# Recognizing a helical face of cytochrome c'

This site on cytochrome c' posed a problem of mixed chemistry. Its helices presented alanine, glycine and larger nonpolar residues among several lysines, so a binder had to cover a greasy surface while accommodating the positive charges around it.

Target sequence: QQSKPEDLLKLRQGLMQTLKSQWVPIAGFAAGKADLPADAAQRAENMAMVAKLAPIGWAKGTEALPNGETKPEAFGSKSAEFLEGWKALATESTKLAAAAKAGPDALKAQAAATGKVCKACHEEFKQD

Starting minibinder, 91 residues: MEEKIKITKEEYKKFKKELKEILKKEKAKGASGKELWDIYEEEYEKLVEKLMKILGLPEEKVENLLDQMENQFLDQVDFLTFIIDSDIDLQ

Structure prediction before any mutation:
Amino acid sequence: QQSKPEDLLKLRQGLMQTLKSQWVPIAGFAAGKADLPADAAQRAENMAMVAKLAPIGWAKGTEALPNGETKPEAFGSKSAEFLEGWKALATESTKLAAAAKAGPDALKAQAAATGKVCKACHEEFKQD
Amino acid sequence: MEEKIKITKEEYKKFKKELKEILKKEKAKGASGKELWDIYEEEYEKLVEKLMKILGLPEEKVENLLDQMENQFLDQVDFLTFIIDSDIDLQ
């Protein structure tokens, strides 16, 4: 019983780390820090898949997890908006995959749009 | 271990506030995305070195503590989004 709260927090962390591992090389290219990743389209598709899975890490009834850093309204009064945030990320990540296939300029522009979706969710639902 | 996590969170919050101001200032001066990313990496390295001293831990263990913080990843995404997008505000 006690291991379930810790396992769920690790699931949330794992989902975020998976997104980071796919996103950072694309962001590095967009910033001019790194070369275009050869697998940029696959990375963006992976981000879309993770975004579709991510709601399982924040299932209802998990609002009180120790050390949780997600605002309670994501589980209640704003749960629809929280879910829409993940859907928006999935949509923008799908566009990111298409942009990667279209070319480096398209990828750079869509990377900014995809990042804005992440930031908007963080501003509304991240504690601290 | 719990005390080390608390200290890590406190130092991370200071780092986050300072980095926001540095990135905003340098971007307003016209720093490129690459220059901003280099600044981000340098400031993160300073945080790790500071925590190594305060906690008495090797680099790998300090980095593991930072990686356990949920907000650290989310903040990183916010910083990188700011770095790659000239029209976005860094809150």
């Amino acid at each position: 019983q006690q291991s379930k709260p810790e396992d769920l927090l690790k699931l949330r962390q794992g989902l975020m780390q998976t997104l980071k591992s796919q996103w950072v090389p694309i962001a590095g290219f967009a910033a001019g820090k790194a070369d275009l990743p050869a697998d940029a389209a696959q990375r963006a598709e992976n981000m879309a898949m993770v975004a579709k899975l991510a709601p399982i890490g924040w299932a209802k009834g998990t609002e009180a997890l120790p050390n949780g850093e997600t605002k309670p309204e994501a589980f209640g009064s704003k749960s629809a908006e929280f879910l829409e945030g993940w859907k928006a990320l999935a949509t923008e990540s799908t566009k990111l995959a298409a942009a990667a296939k279209a070319g480096p300029d398209a990828l750079k522009a869509q990377a900014a749009a995809t990042g804005k979706v992440c930031k908007a969710c963080h501003e509304e639902f991240k504690q601290d | 271990m719990e005390e080390k996590i608390k200290i890590t969170k406190e130092e991370y919050k200071k780092f986050k506030k300072e980095l926001k101001e540095i990135l905003k200032k340098e971007k307003a001066k016209g720093a490129s995305g690459k220059e901003l990313w280099d600044i981000y990496e340098e400031e993160y390295e300073k945080l790790v070195e500071k925590l190594m001293k305060i906690l008495g831990l090797p680099e790998e263990k300090v980095e593991n503590l930072l990686d356990q913080m949920e907000n650290q990843f989310l903040d990183q995404v916010d910083f990188l989004t700011f770095i790659i997008d000239s029209d976005i505000d860094l809150q």

All structures and binding outcomes were computed, not measured. Each step modified the baseline, the best design so far. Residues belong to the binder unless identified as the target's.

## Step 1: N71D/L74W/D75A

N71 hydrogen-bonded to target E69, L74 lay against target M16, H122 and K126, and D75 paired with that lysine. The variant ranked worse and could not be placed reliably. Repulsion between acids, crowding by tryptophan or the lost salt bridge could each have contributed.

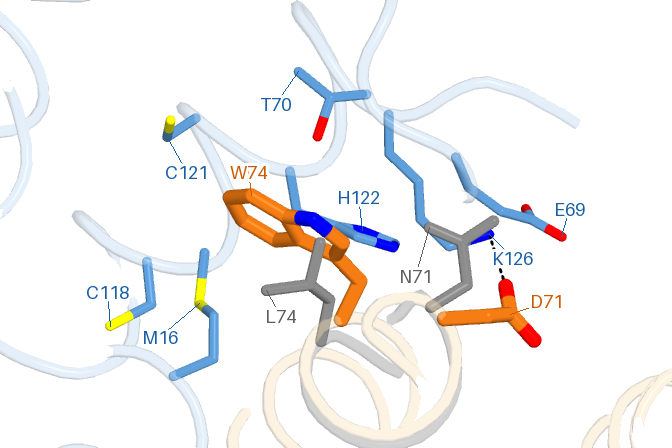
L74W and N71D near target M16, E69 and H122, with old side chains gray, new ones orange and target residues blue. Here and below, any dashes link polar atoms that lie close in one sampled model; the text follows the consensus of the predictions, so the two can differ.

## Step 2: W37Y/L80F/D85G

W37 covered target V24, A27, G28, A31 and K33, L80 touched target A27, and D85 paired with target K116. The variant ranked about the same and was not kept. F80 additionally reached target W23, A30 and A111, but Y37 lost target V24 and G85 held no contact, so gains may have offset losses.

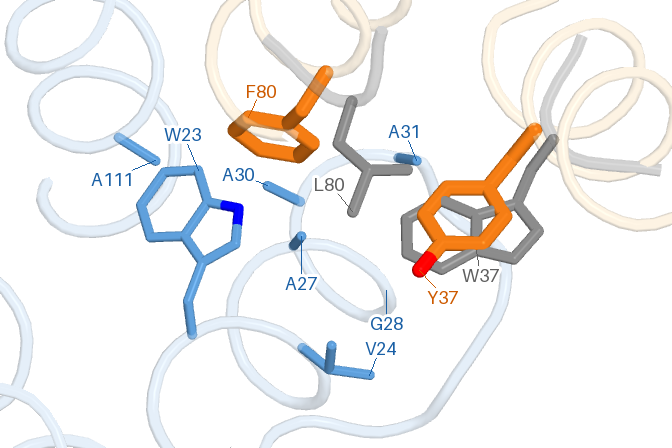
W37Y and L80F beside target W23, V24 and A27.

## Step 3: L74T/D78Q

Loop residue L74 and helix 4 residue D78 both engaged target H122 and K126. The replacements underperformed in silico, leaving the binding mode uncertain. Threonine offered less nonpolar surface and glutamine no charge, either of which might have loosened this attachment.

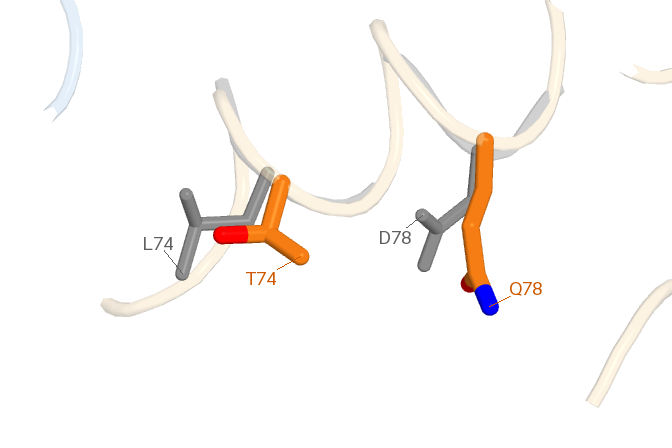
D78Q and L74T, with the old binder overlaid on the new pose and no target residue nearby.

## Step 4: N64E/I88E

N64, in helix 3, had no lasting partner, while loop residue I88 rested on target K116 and K119. This pair was superior by the score and became the baseline. Neither glutamate made a steady contact, but V77 and L80 gained packing against target W23. Longer-range attraction to the target's lysines may have helped.

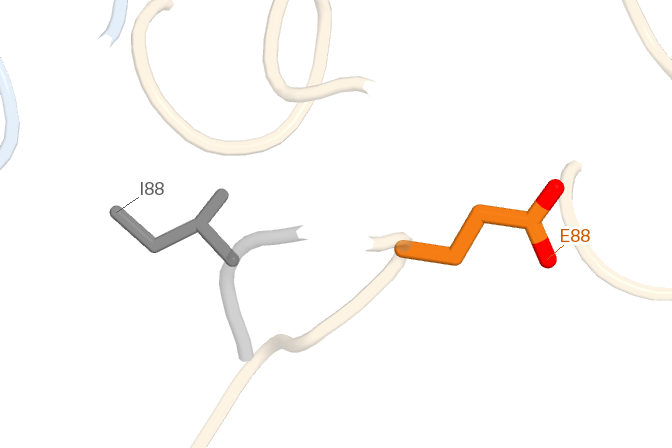
I88E, with the old binder overlaid on the new pose and no target residue in range.

## Step 5: I84V/D85I/D87Q

I84, in helix 4, nestled among target W23, A27, A30, A31, A111 and A112, while D85 and D87 paired with target K116. The changes were expected to reduce affinity. V84 no longer reached target A31 or A112, and both salt bridges disappeared. E88 took up the lysine, apparently without making up the loss.

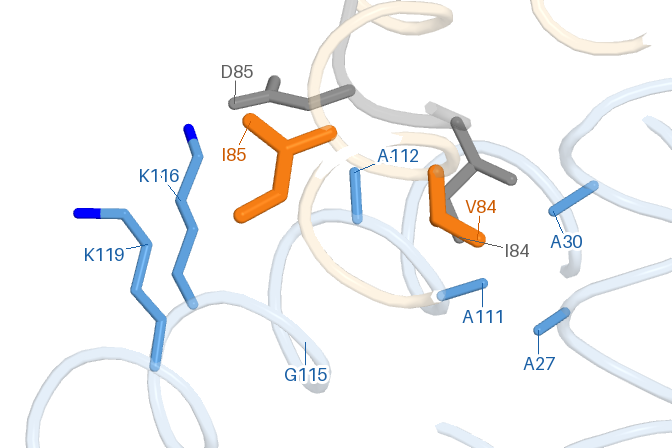
I84V and D85I near target A30, A112 and K116.

## Step 6: T81I/I84M/Q91K

T81 hydrogen-bonded to the backbone of target G115, I84 occupied the alanine-rich patch, and Q91 grazed target K119 and E123. The variant ranked far worse, with no dependable pose. Loss of the threonine hydroxyl was one plausible cause, and a poorly fitting methionine another.

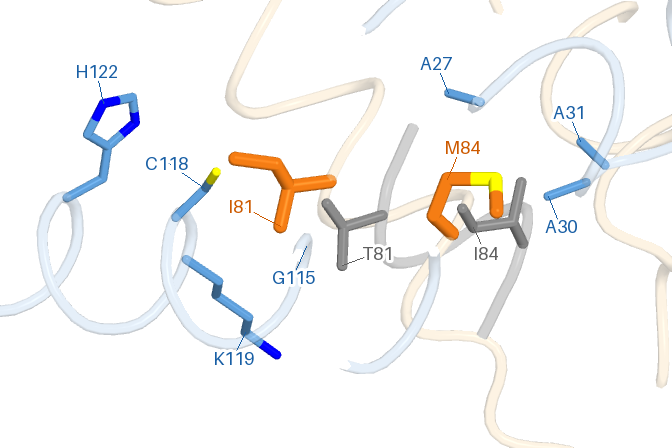
I84M and T81I near target A27, A30 and G115.

## Step 7: W37E/L74H/T81Q

W37 covered the target surface around G28, L74 touched target M16, H122 and K126, and T81 sat against target G115 and K116. The result was far inferior by the score, and no convincing complex emerged. Polar groups in place of two hydrophobic side chains probably made burial costlier.

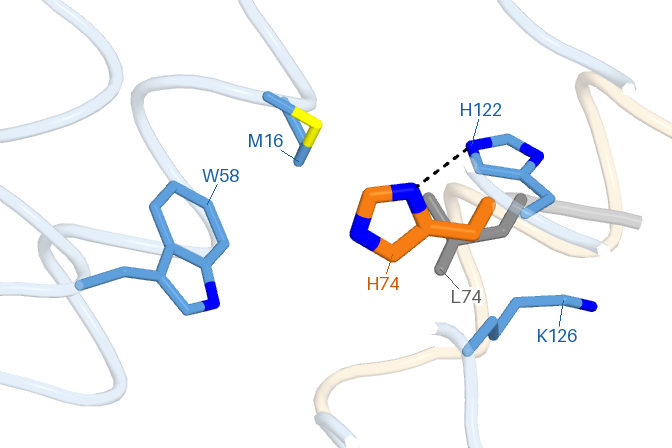
L74H among target M16, W58, H122 and K126.

## Step 8: Q68H/L80M

Q68 brushed target Q13, and L80 contacted target W23 and V24. The pair underperformed in silico. H68 remained peripheral, while M80 kept only the valine contact and N71 lost a hydrogen bond to target E69. These losses may explain the decline.

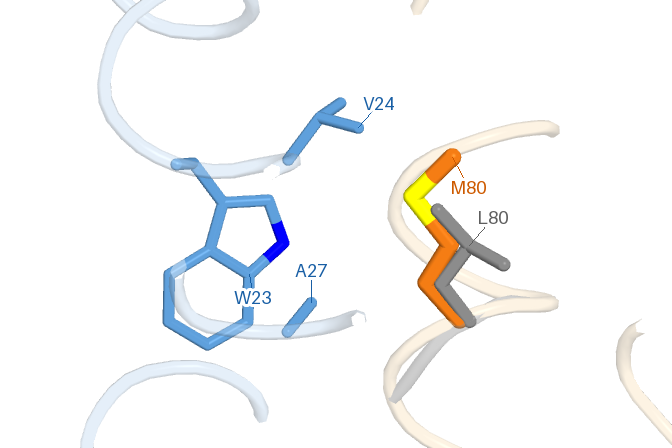
L80M beside target W23, V24 and A27.

## Step 9: D67N/Q76W/V77F

D67 lacked a steady partner, Q76 hydrogen-bonded to target K20, and V77 touched target K20, W23 and C118. The variant ranked slightly better and was carried forward. W76 lay along target K20, F77 reached target L19, and E70 gained a salt bridge to target R12. Added aromatic surface may have helped, although L80 lost its packing.

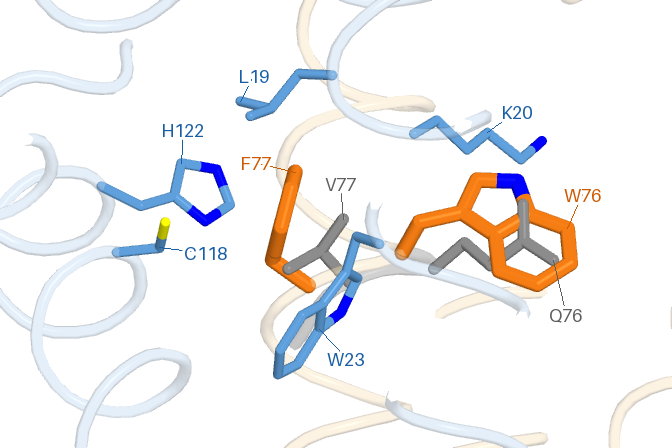
V77F and Q76W with target L19, K20, W23 and C118.

## Step 10: D38S/Q72N/D87A

D38, in helix 2, paired with target K33, whereas Q72 only skimmed target K20 and D87 now had no steady partner. The replacements were expected to reduce affinity sharply, and the pose became unreliable. Removing the D38 salt bridge was the likeliest cause, though it was not tested alone.

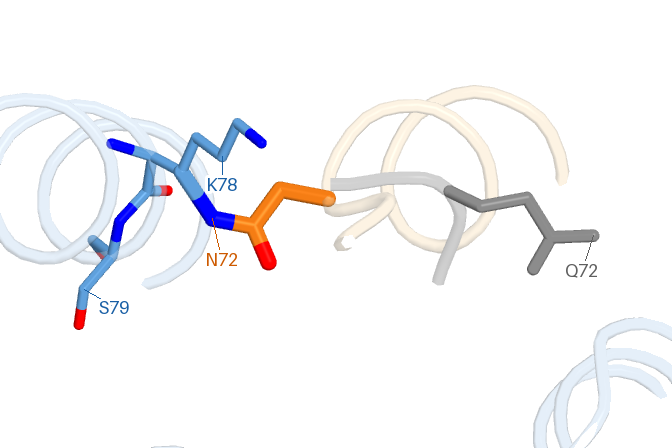
Q72N near target K78 and S79, with the old binder superimposed on the new pose.

## Step 11: K24E/K61E/N71S

Neither lysine consistently touched the target, while N71, in helix 3, engaged target E69, K126 and Q127. The design ranked far worse. Of those partners S71 retained only E69, and the binder shifted, breaking the bridge from E70 to target R12. The shorter side chain or the charge reversals could have been responsible.

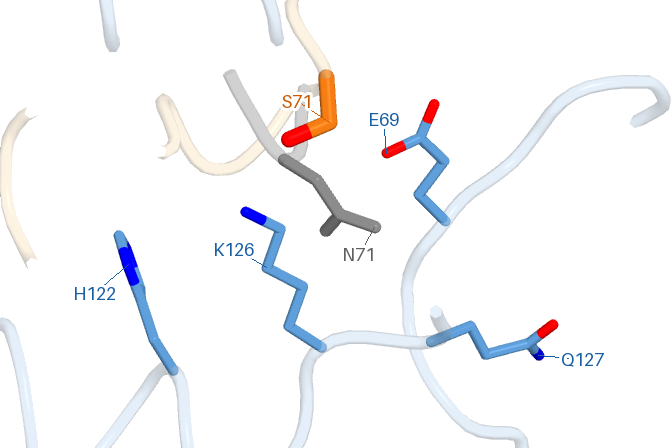
N71S near target E69, K126 and Q127.

## Step 12: L74T/F77M/I84Y

L74 touched target H122, F77 met target L19, W23 and C118, and I84 filled the alanine-rich patch. This combination underperformed badly in silico and gave no trustworthy placement. Tyrosine may have been too bulky for the patch, while the other replacements gave up nonpolar surface.

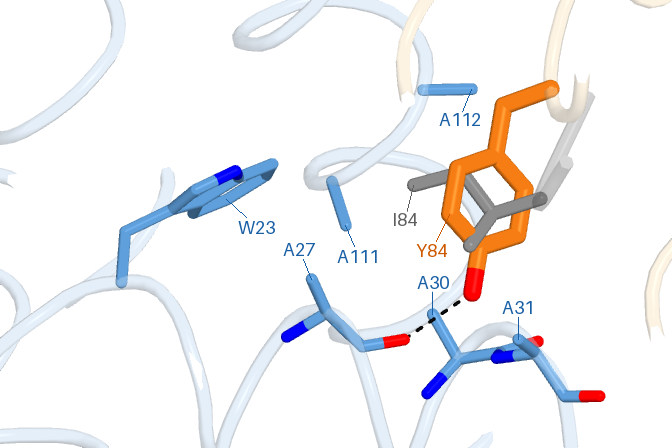
I84Y among target W23, A27, A30 and A111.

## Step 13: W37D/F73E/F77Y

W37 lay over target G28 and its neighbors, F73 against target M16, Q17 and K20, and F77 beside target W23. The variant was far inferior by the score, with its position unresolved. Exchanging two aromatic rings for carboxylates probably sacrificed packing and added a desolvation cost.

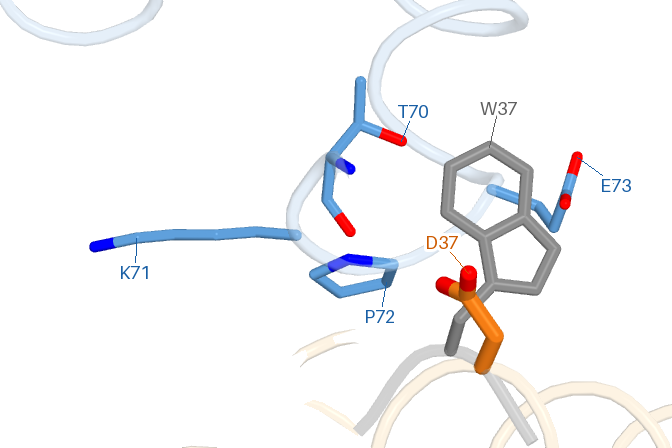
W37D near target K71, P72 and E73, with the old binder overlaid on the new pose.

## Step 14: K9R/W76S

K9, in helix 1, paired with target E69, and W76 leaned on target K20. The variant was comparable by the score, so the baseline stood. R9 preserved the salt bridge, while S76 scarcely reached the lysine. In a shifted pose E70 paired with target K20, perhaps compensating for the missing ring.

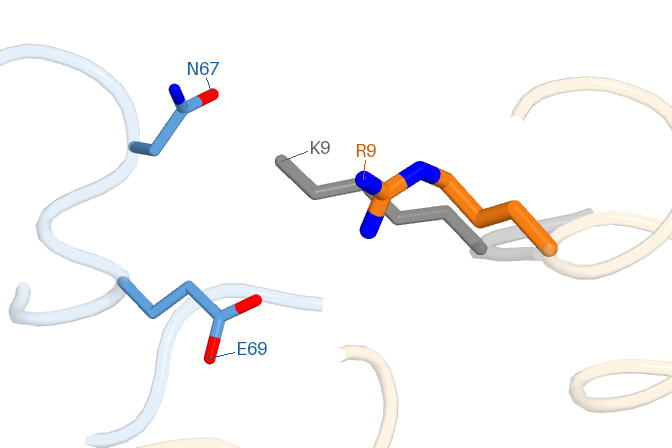
K9R beside target N67 and E69.

## Step 15: K34Y/T81Y/I84M

K34 shared a backbone hydrogen bond with target A31, T81 bonded to target G115, and I84 contacted the alanine-rich patch. The design ranked far worse and lacked a credible pose. As in the earlier replacements of T81, a larger residue may have prevented close approach to the glycine, although other changes accompanied it each time.

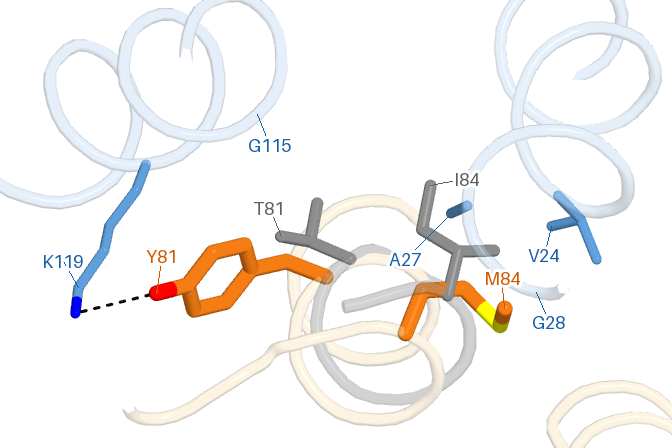
I84M and T81Y near target A27 and G115, with the old binder superimposed on the new pose.

## Step 16: K24E/D87A

Neither K24 nor D87 had a persistent target contact. Predicted affinity was essentially unchanged, and the pair was not adopted. The binder shifted and A87 met target A31. This tolerance suggested that the companion replacements mattered more in steps 10 and 11.

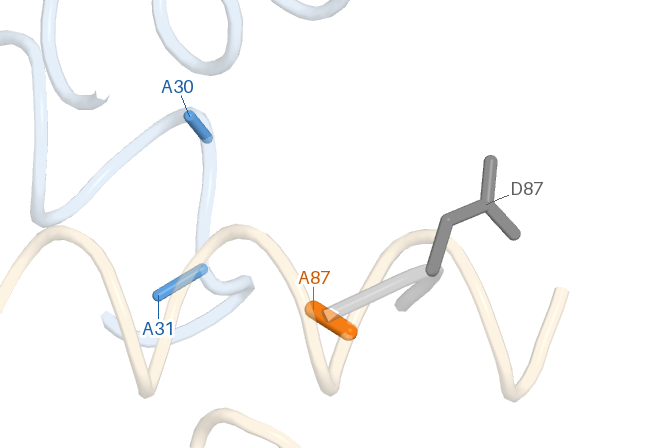
D87A beside target A30 and A31, with the old binder overlaid on the new pose.

## Step 17: K61E/D87A

K61, in helix 3, had no steady partner, and neither did D87. This pair was inferior by the score. The new residues stayed unengaged, and D78 lost packing against target H122. Comparison with step 16 pointed toward K61E, but the contacts offered no clear mechanism.

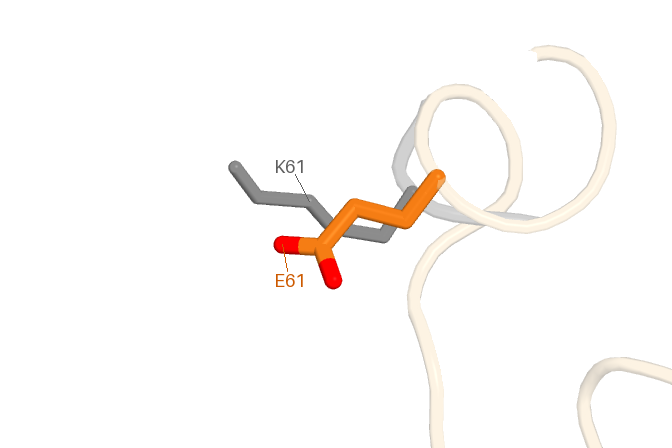
K61E, with no target residue close enough to draw.

## Step 18: K9Y/E41D/F77W

K9 and E41 paired with target E69 and K33, respectively, and F77 touched target L19, W23 and C118. The variant outperformed the baseline in silico and replaced it. The pose shifted, Y9 disengaged, and D41 kept its salt bridge.

W77 retained target L19 and W23, added target M47, L89, T114 and G115, and hydrogen-bonded to that glycine's backbone. An indole supplies both a broader face than phenylalanine and an NH donor, which plausibly explained the gain, although F77W was not isolated.

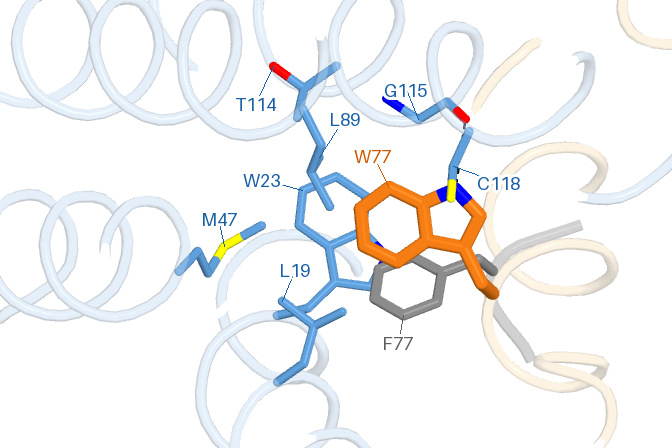
W77, from F77W, among target L19, W23, M47, L89 and G115.

## Step 19: K34D/D78L/Q91W

K34 contacted target A31 and K33. D78 hydrogen-bonded to target H122 and paired with target K126, which the Q91 backbone also bound. The replacements were expected to reduce affinity greatly, and no reliable complex was predicted. Leucine, like glutamine in step 3, could not preserve the D78 salt bridge, a possible shared cause.

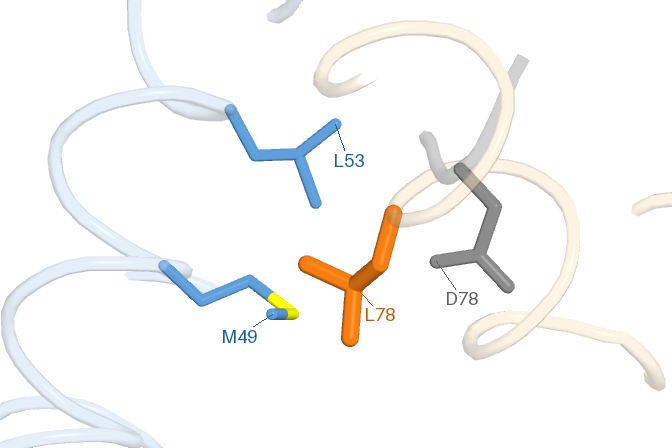
D78L near target M49 and L53, with the old binder superimposed on the new pose.

## The resulting design: K9Y/E41D/N64E/D67N/Q76W/V77W/I88E

The best design, from step 18, also inherited replacements from steps 4 and 9. It ranked far better than the start, and its interface was predicted with moderate confidence.

Final sequence: MEEKIKITYEEYKKFKKELKEILKKEKAKGASGKELWDIYDEEYEKLVEKLMKILGLPEEKVEELLNQMENQFLDWWDFLTFIIDSDEDLQ

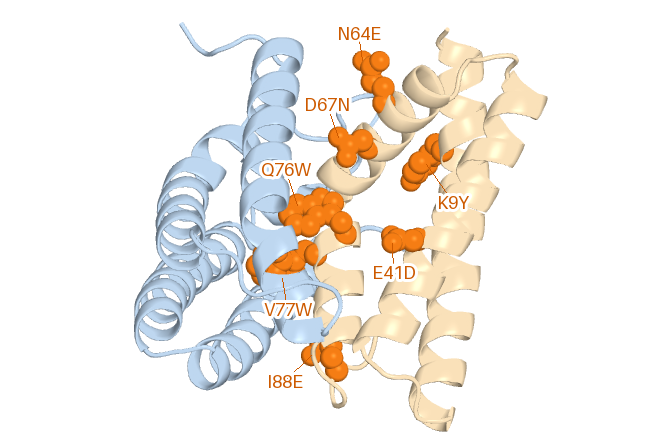
The final complex, with the target pale blue, the binder pale orange and side chains that differ from the start as orange spheres.

## What the predictions favored

The predictions favored a nonpolar center matched to the target's shape: tryptophan at 77 beside target L19, W23 and M47, isoleucine at 84 on the alanine-rich patch, leucine at 74 against target M16 and H122, and an aromatic ring at 37 over target G28. A small hydrogen-bonding threonine at 81 suited the backbone of target G115.

Around this center, acids met the target's lysines. In the final model D38 and D41 paired with target K33, E70 with target K20, D78 with target K126, D85 with target K116, and E88 with target K119. Positions 9 and 76 appeared more permissive.

The predictions disfavored designs that put acids at 37 or 73, replaced L74 or I84, enlarged T81, or removed the charge at 38 or 78. Because replacements always came in groups, each of these preferences remained an inference.